Researcher: The target is tetratricopeptide repeat protein 28 from Osteoglossocephalai, possibly just one domain of it. The binder is a nanobody, and both chains are numbered sequentially from their first residue.
Target sequence: MKLDKSPFVVVSVIGQELLTASHQGASVVVLEAALKIGTCSLKLRGSVFSALSSAYWSLGNTEKSISYMQQDLEVAKTLGEQELDTCE
Starting nanobody: EVQLVESGGGLVQTGDSLRLSCAASGSTSGINYMAWFRQAPGKQRELVARVYIGDLTAYADFAKVRFTISRDTAKQTVYLQMSSLRPEDTAVYYCAVRKLLDSYWGQGTQVTVSS
What does the site look like?

Modeller: It is a helical surface that mixes greasy residues (V9, V13, V48, W57, M69, L73) with polar ones (S12, Q16, S47, S50, S54), plus a positive K43 and a negative D72. In the starting model, CDR1 and CDR2 meet S50, S54, W57, M69 and D72, while CDR3 meets S12, V13, Q16, K43, S47 and V48. Every binding verdict here comes from scoring the interfaces of predicted structures, so poses and outcomes alike are computed, not measured.

Researcher: Take S29D with L56P. S29, in CDR1, only grazes the target's T20, while L56, in CDR2, rests against W57 and M69. What happens?

Modeller: Predicted binding is reduced, and the reference stays as it is. Neither new residue has a reliably modelled position, so there are no new contacts to read. A likely factor is that P56 offers less greasy surface than leucine to W57 and M69, but the two replacements aren't separated.

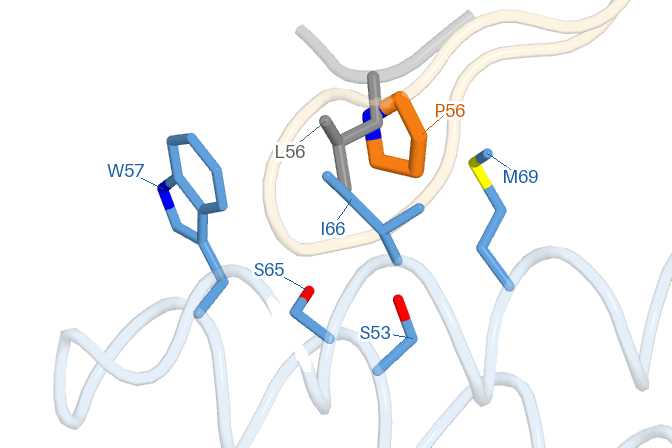
L56P laid onto the reference's pose, with the old side chain gray, the new one orange and target residues S53, W57, S65, I66 and M69 blue. These views use one predicted model apiece and draw its polar contacts as dashes; the discussion ignores those that don't recur across predictions.

Researcher: And S29F with I53L? S29 is the same CDR1 residue near T20, and I53, in CDR2, touches S54.

Modeller: This variant comes out behind in the prediction, so the reference keeps S29 and I53. F29 does reach T20, and L53 still touches S54. Elsewhere, though, L100 in CDR3 loses S12, V13 and S47, which may outweigh the gain at T20. Which replacement is responsible can't be told.

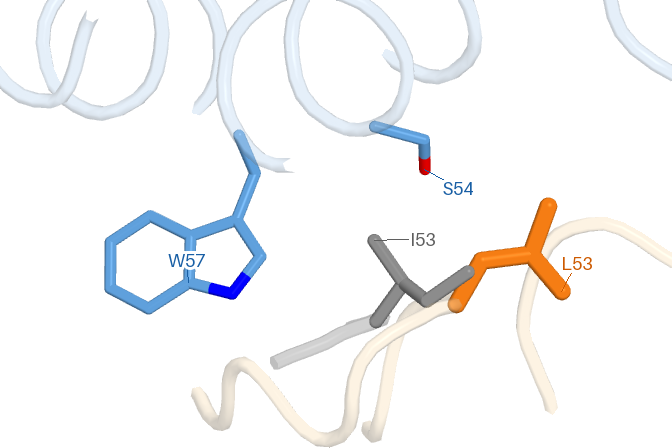
I53L beside target residues S54 and W57.

Researcher: Now a single replacement, L100F. L100 lies in CDR3 against S12, V13, Q16, S47 and V48, and its backbone hydrogen-bonds to S47.

Modeller: Predicted binding is essentially unchanged, and the reference keeps L100. F100 holds all of those contacts and adds A51, while N32 gives up its own contact with A51. The site seems to tolerate a larger, aromatic side chain here without rewarding it.

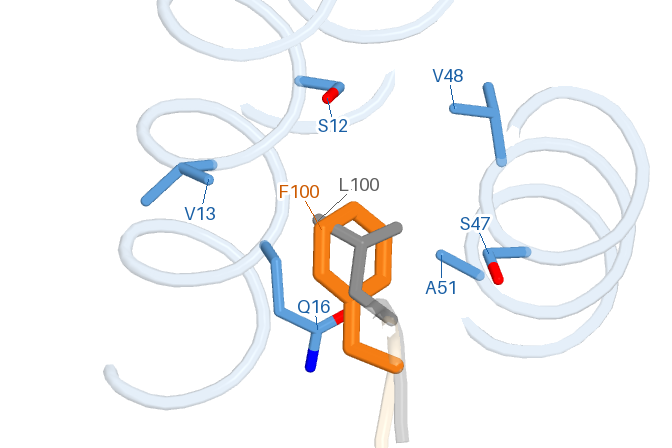
L100F among target residues S12, V13, Q16, S47, V48 and A51.

Researcher: What about R50L, L56G and L101G together? R50, in CDR2, forms a salt bridge with D72 and touches L73. L56 covers W57 and M69, and L101, in CDR3, lightly touches V9, V13 and L44.

Modeller: Predicted affinity is far lower, so none of the three is kept. The model gives no dependable placement for any of them. Leucine has no charge with which to answer D72, which probably contributes, but the two glycines also remove greasy side chains, and the shares can't be divided.

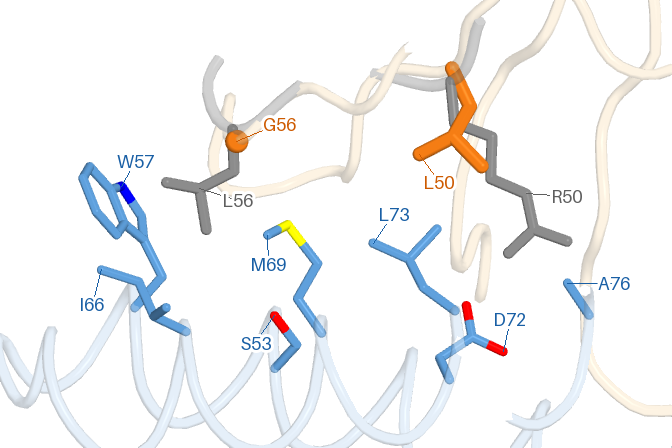
L56G and R50L laid onto the reference's pose, near target residues S53, W57, I66, M69, D72, L73 and A76.

Researcher: Back to position 100 in CDR3, with L100I alone. The leucine touches S12, V13, Q16, S47 and V48.

Modeller: This replacement is predicted to boost binding, and I100 enters the reference. The isoleucine keeps the backbone hydrogen bond to S47 and every side-chain contact except V13. Around it, N32 now hydrogen-bonds to Q16 instead of S50, and R98 gains a hydrogen bond to the backbone of K43. Since the two side chains match in size and greasiness, the difference in shape may be what helps the neighbours settle.

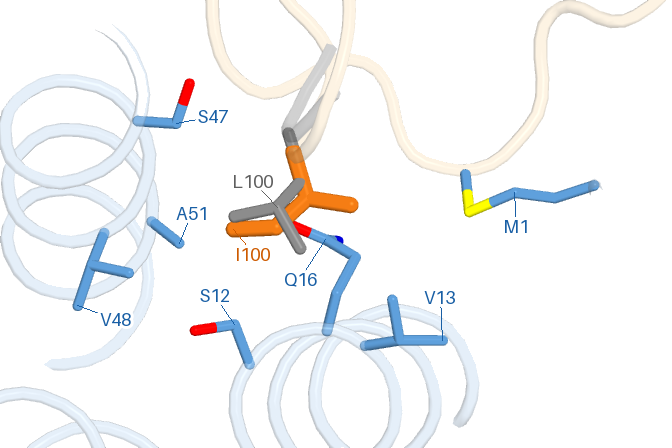
L100I with target residues M1, S12, V13, Q16, S47, V48 and A51.

Researcher: From that reference, what does I100S do? I100 now touches S12, Q16, S47 and V48.

Modeller: Predicted binding is reduced sharply, and I100 stays. The model no longer places this residue with any confidence. Serine is small and polar, so it likely can't replace the greasy contact with V48. As the only replacement, it carries the whole predicted loss.

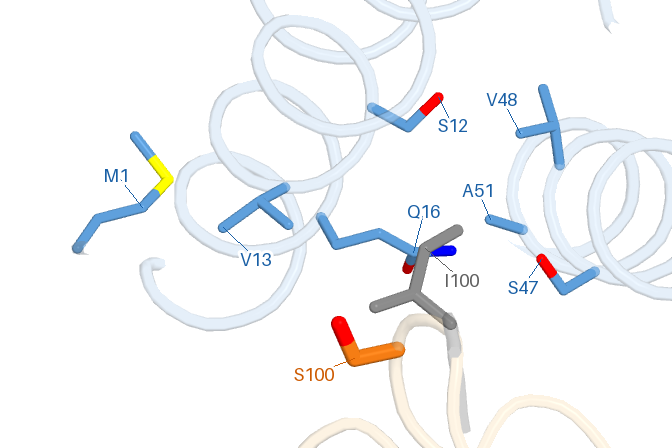
I100S with target residues M1, S12, V13, Q16, S47, V48 and A51.

Researcher: Then Y52W, T57V and I100S in one variant. In CDR2, Y52 touches S50, S53 and M69 and hydrogen-bonds to D72, while T57 just brushes M69. I100 is as before.

Modeller: The variant comes out far behind in the prediction, and the reference is untouched. No new residue is placed reliably. I100S alone already brings a large predicted loss, so this result says little about W52 or V57.

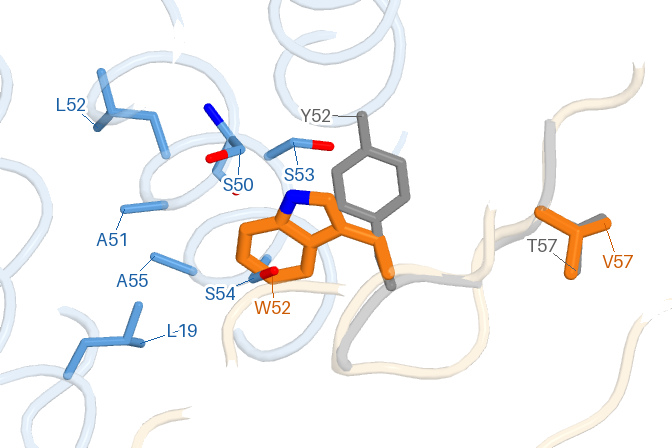
Y52W and T57V laid onto the reference's pose, near target residues L19, S50, A51, L52, S53, S54 and A55.

Researcher: How about N32R with L56I? N32, in CDR1, hydrogen-bonds to Q16, touches S50 and A51, and makes a backbone hydrogen bond to S54. L56 rests on W57 and M69.

Modeller: It is predicted to diminish binding by a wide margin, so N32 and L56 remain. Neither new side chain gets a trustworthy position. Arginine is much larger than asparagine and charged, which may not suit the small residues S50 and A51, but L56I could contribute too.

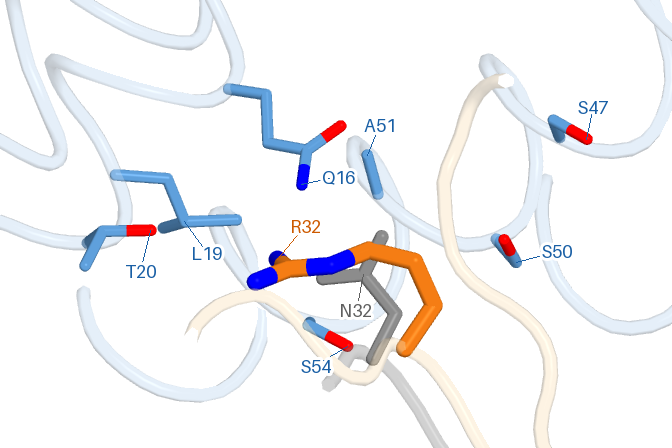
N32R near target residues Q16, L19, T20, S47, S50, A51 and S54.

Researcher: Three CDR3 replacements next: R98G, I100L and L101M. R98 hydrogen-bonds to S47 and to the backbone of K43, I100 sits against S12, Q16, S47 and V48, and L101 touches V9 and V13.

Modeller: Predicted affinity is much lower, and all three original residues stay. G98 has no lasting contact with the target, L100 regains V13, and M101 swaps V13 for L44. With no side chain, glycine can't supply R98's hydrogen bonds, a plausible part of the loss, though the three effects are not isolated.

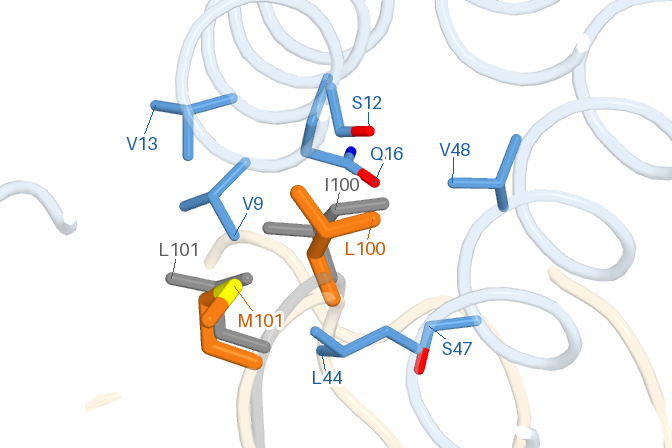
I100L and L101M among target residues V9, S12, V13, Q16, L44, S47 and V48.

Researcher: In CDR2, consider I53L with D55G. I53 has only light contact with S54, W57 and S58, and D55 only grazes W57.

Modeller: The pair comes out ahead in the prediction, so L53 and G55 join I100 in the reference. L53 sits more firmly against S54 and adds a backbone hydrogen bond to it, while G55 still only grazes W57. The firmer contact at S54 may be what helps, but the pair is not split.

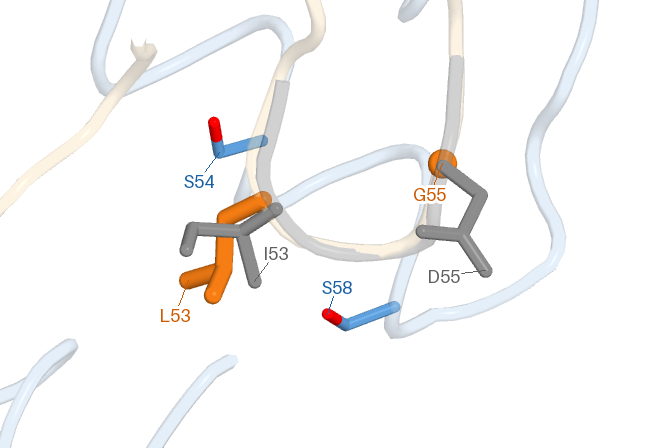
I53L and D55G near target residues S54 and S58.

Researcher: What if N32R, L53R and L56I are combined? N32 has the contacts described before, L53 touches S54 and bonds to it through its backbone, and L56 now reaches W57, I66 and M69.

Modeller: Predicted binding falls steeply, and the reference keeps all three residues. The new ones have no dependable modelled position. Two added positive charges, with no acidic partner in the contacts listed at either position, may be costly. Again, no single replacement can be blamed.

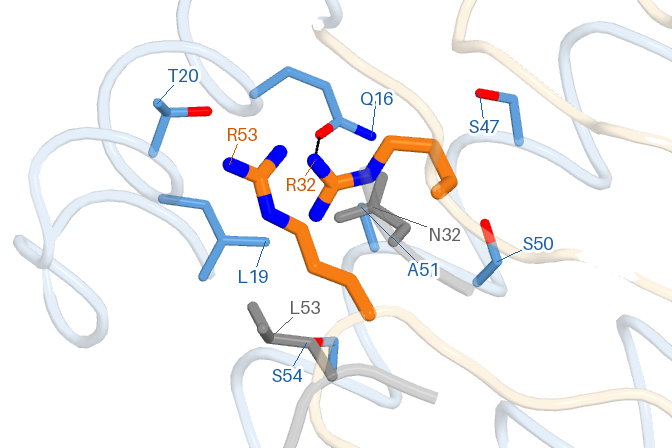
N32R and L53R with target residues Q16, L19, T20, S47, S50, A51 and S54.

Researcher: Another CDR2 set is L53V, G55N and A58V. L53 is on S54, G55 grazes W57, and A58 touches L73.

Modeller: Predicted binding is improved, and V53, N55 and V58 all go into the reference. V53 touches W57 as well as S54, V58 covers M69 as well as L73, and N55 has no steady contact. The extra greasy contact from V53 and V58 is a reasonable explanation, but the credit belongs to the set.

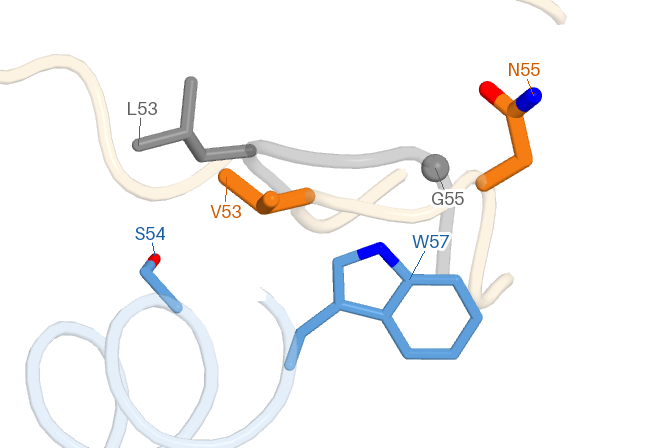
L53V and G55N beside target residues S54 and W57.

Researcher: With that loop in place, what does I100L do? I100 touches S12, Q16 and V48, and its backbone bonds to S47.

Modeller: Alone, this replacement is predicted to diminish binding strongly, so I100 stays. L100 actually gains V13 and S47, while V53 loses W57 and L56 loses I66. The count of contacts at position 100 therefore doesn't explain the result; the shape of the side chain may matter through its effect on CDR2.

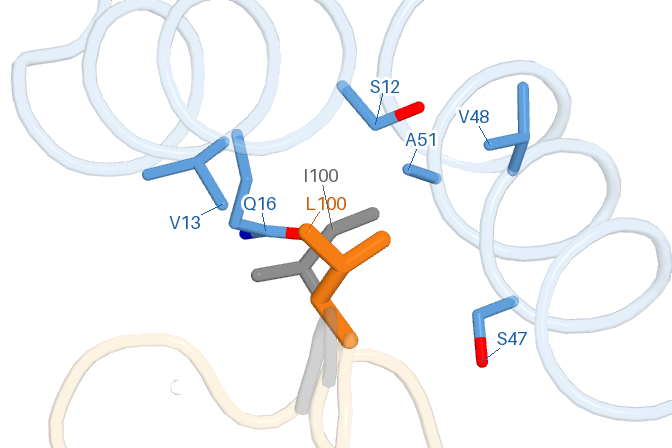
I100L with target residues S12, V13, Q16, S47, V48 and A51.

Researcher: And L101Y alone, next door in CDR3? L101 rests on V9 and V13.

Modeller: Predicted affinity drops a long way, and L101 is retained. Y101 hydrogen-bonds to S12, makes a backbone bond to Q16 and touches V13 and L44, but it gives up V9. I100 also loses S12. More local contacts accompany a much poorer prediction, so the contacts alone don't account for it.

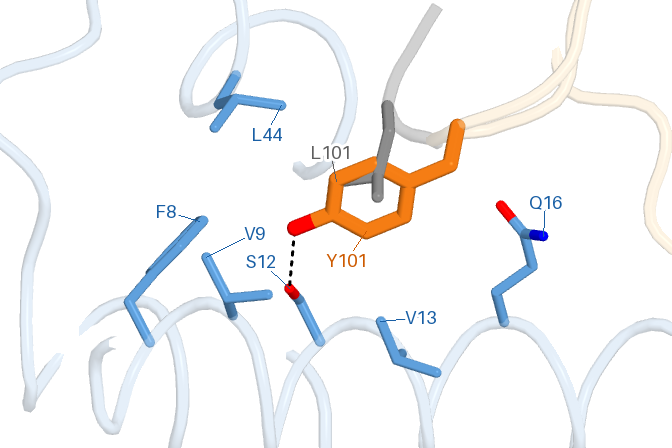
L101Y near target residues F8, V9, S12, V13, Q16 and L44.

Researcher: Try N32R with I100L. N32 hydrogen-bonds to Q16 and S54 and touches S50 and A51; I100 is unchanged from the reference just described.

Modeller: This one also lands far behind in the prediction, and neither replacement is adopted. R32 is placed this time, bonding to Q16 and T20 and reaching L19, yet L100 is left touching only Q16. That lost greasy contact is a likely cause. I100L is costly by itself in this reference, so the share due to R32 stays unclear.

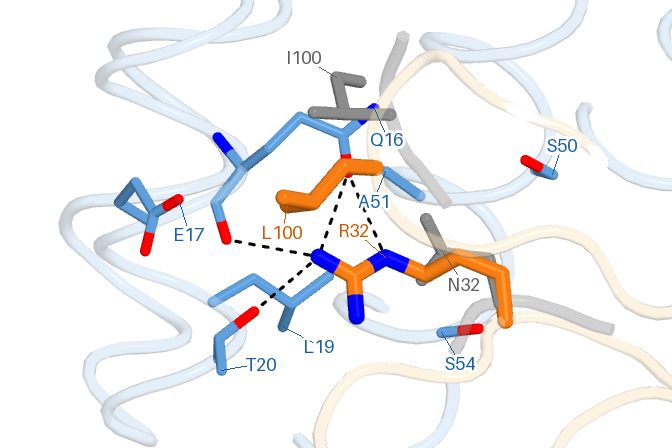
N32R and I100L with target residues Q16, E17, L19, T20, S50, A51 and S54.

Researcher: Consider N32Y, R98E and I100T. N32 and I100 are as before, and R98 bonds to S47 and to the backbone of K43, despite lying near that like-charged lysine.

Modeller: Predicted binding is greatly reduced, so the reference doesn't change. None of the three is placed with confidence. E98 could in principle attract K43, but no such contact can be read. T100 is more polar than isoleucine, which probably hurts beside V48, though the three aren't separated.

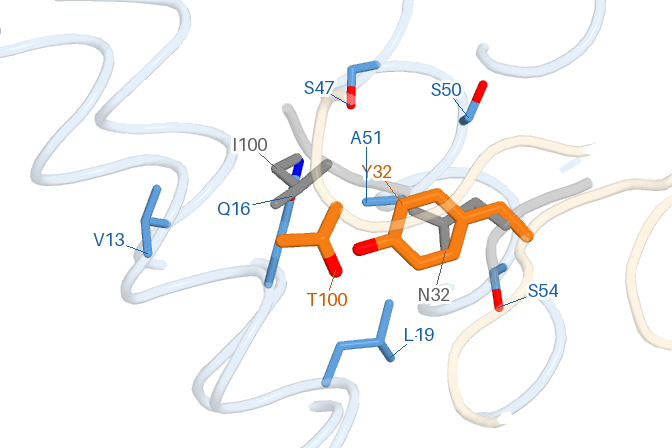
N32Y and I100T near target residues V13, Q16, L19, S47, S50, A51 and S54.

Researcher: What of V53W, L56N and K99M? V53 touches S54 and W57, L56 covers W57, I66 and M69, and K99, in CDR3, makes a backbone hydrogen bond to S47.

Modeller: The variant is predicted to bind less well, and V53, L56 and K99 stay. W53 turns to L19 and T20 and leaves W57. N56 bonds to S53 but loses I66, and M99 merely grazes S47. Putting polar asparagine where leucine met greasy residues may be part of the cost, but the replacements come as a group.

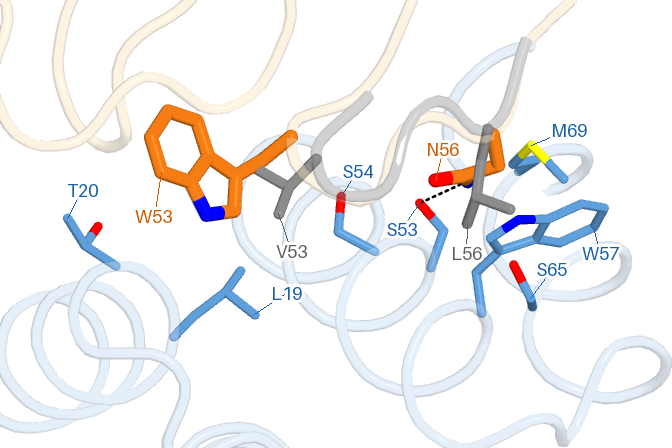
V53W and L56N, with the old binder laid onto the new pose, near target residues L19, T20, S53, S54, W57, S65 and M69.

Researcher: Which design is best overall, then?

Modeller: The one carrying I53V, D55N, A58V and L100I relative to the start. Its predicted binding is far better than the starting design's, and its modelled interface is confident.
Final design: EVQLVESGGGLVQTGDSLRLSCAASGSTSGINYMAWFRQAPGKQRELVARVYVGNLTVYADFAKVRFTISRDTAKQTVYLQMSSLRPEDTAVYYCAVRKILDSYWGQGTQVTVSS

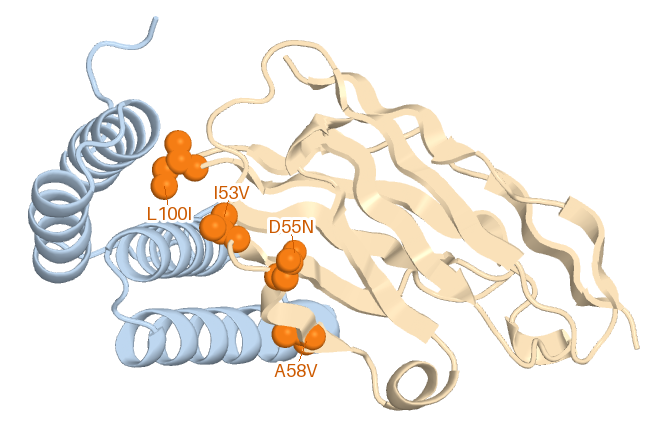
The whole final complex, with the target pale blue, the binder pale orange and the side chains that differ from the start shown as orange spheres.

Researcher: So what does this target want from a binder?

Modeller: The predictions favor a greasy CDR3 tip, with isoleucine at position 100 against S12, Q16 and V48. Leucine is weaker there, clearly so in the later reference; phenylalanine only matches leucine, and serine fails badly in the prediction. At 101, leucine against V9 and V13 is favored, and tyrosine alone is costly.

In CDR2, a mid-sized greasy residue at 53, valine in the best design, suits S54 and W57, and valine at 58 suits M69 and L73. Both arrive in groups, so their separate worth is unknown. Leucine at 56 covers W57, I66 and M69, and every variant that changes it does worse, though never alone. R50 and Y52 both engage D72; keeping them is sensible, but neither is tested by itself.

Asparagine at 32 fits among Q16, S50, A51 and S54, and the variants with arginine or tyrosine there all fall far behind, always with other changes. R98 and the backbone of K99 supply hydrogen bonds around K43 and S47, again without isolated tests. The things to avoid are small polar residues at 100 and, more tentatively, bulk or added charge at 32 and 53. Extra contacts alone are no guarantee: I100L and L101Y both gain some and still come out far behind in the prediction.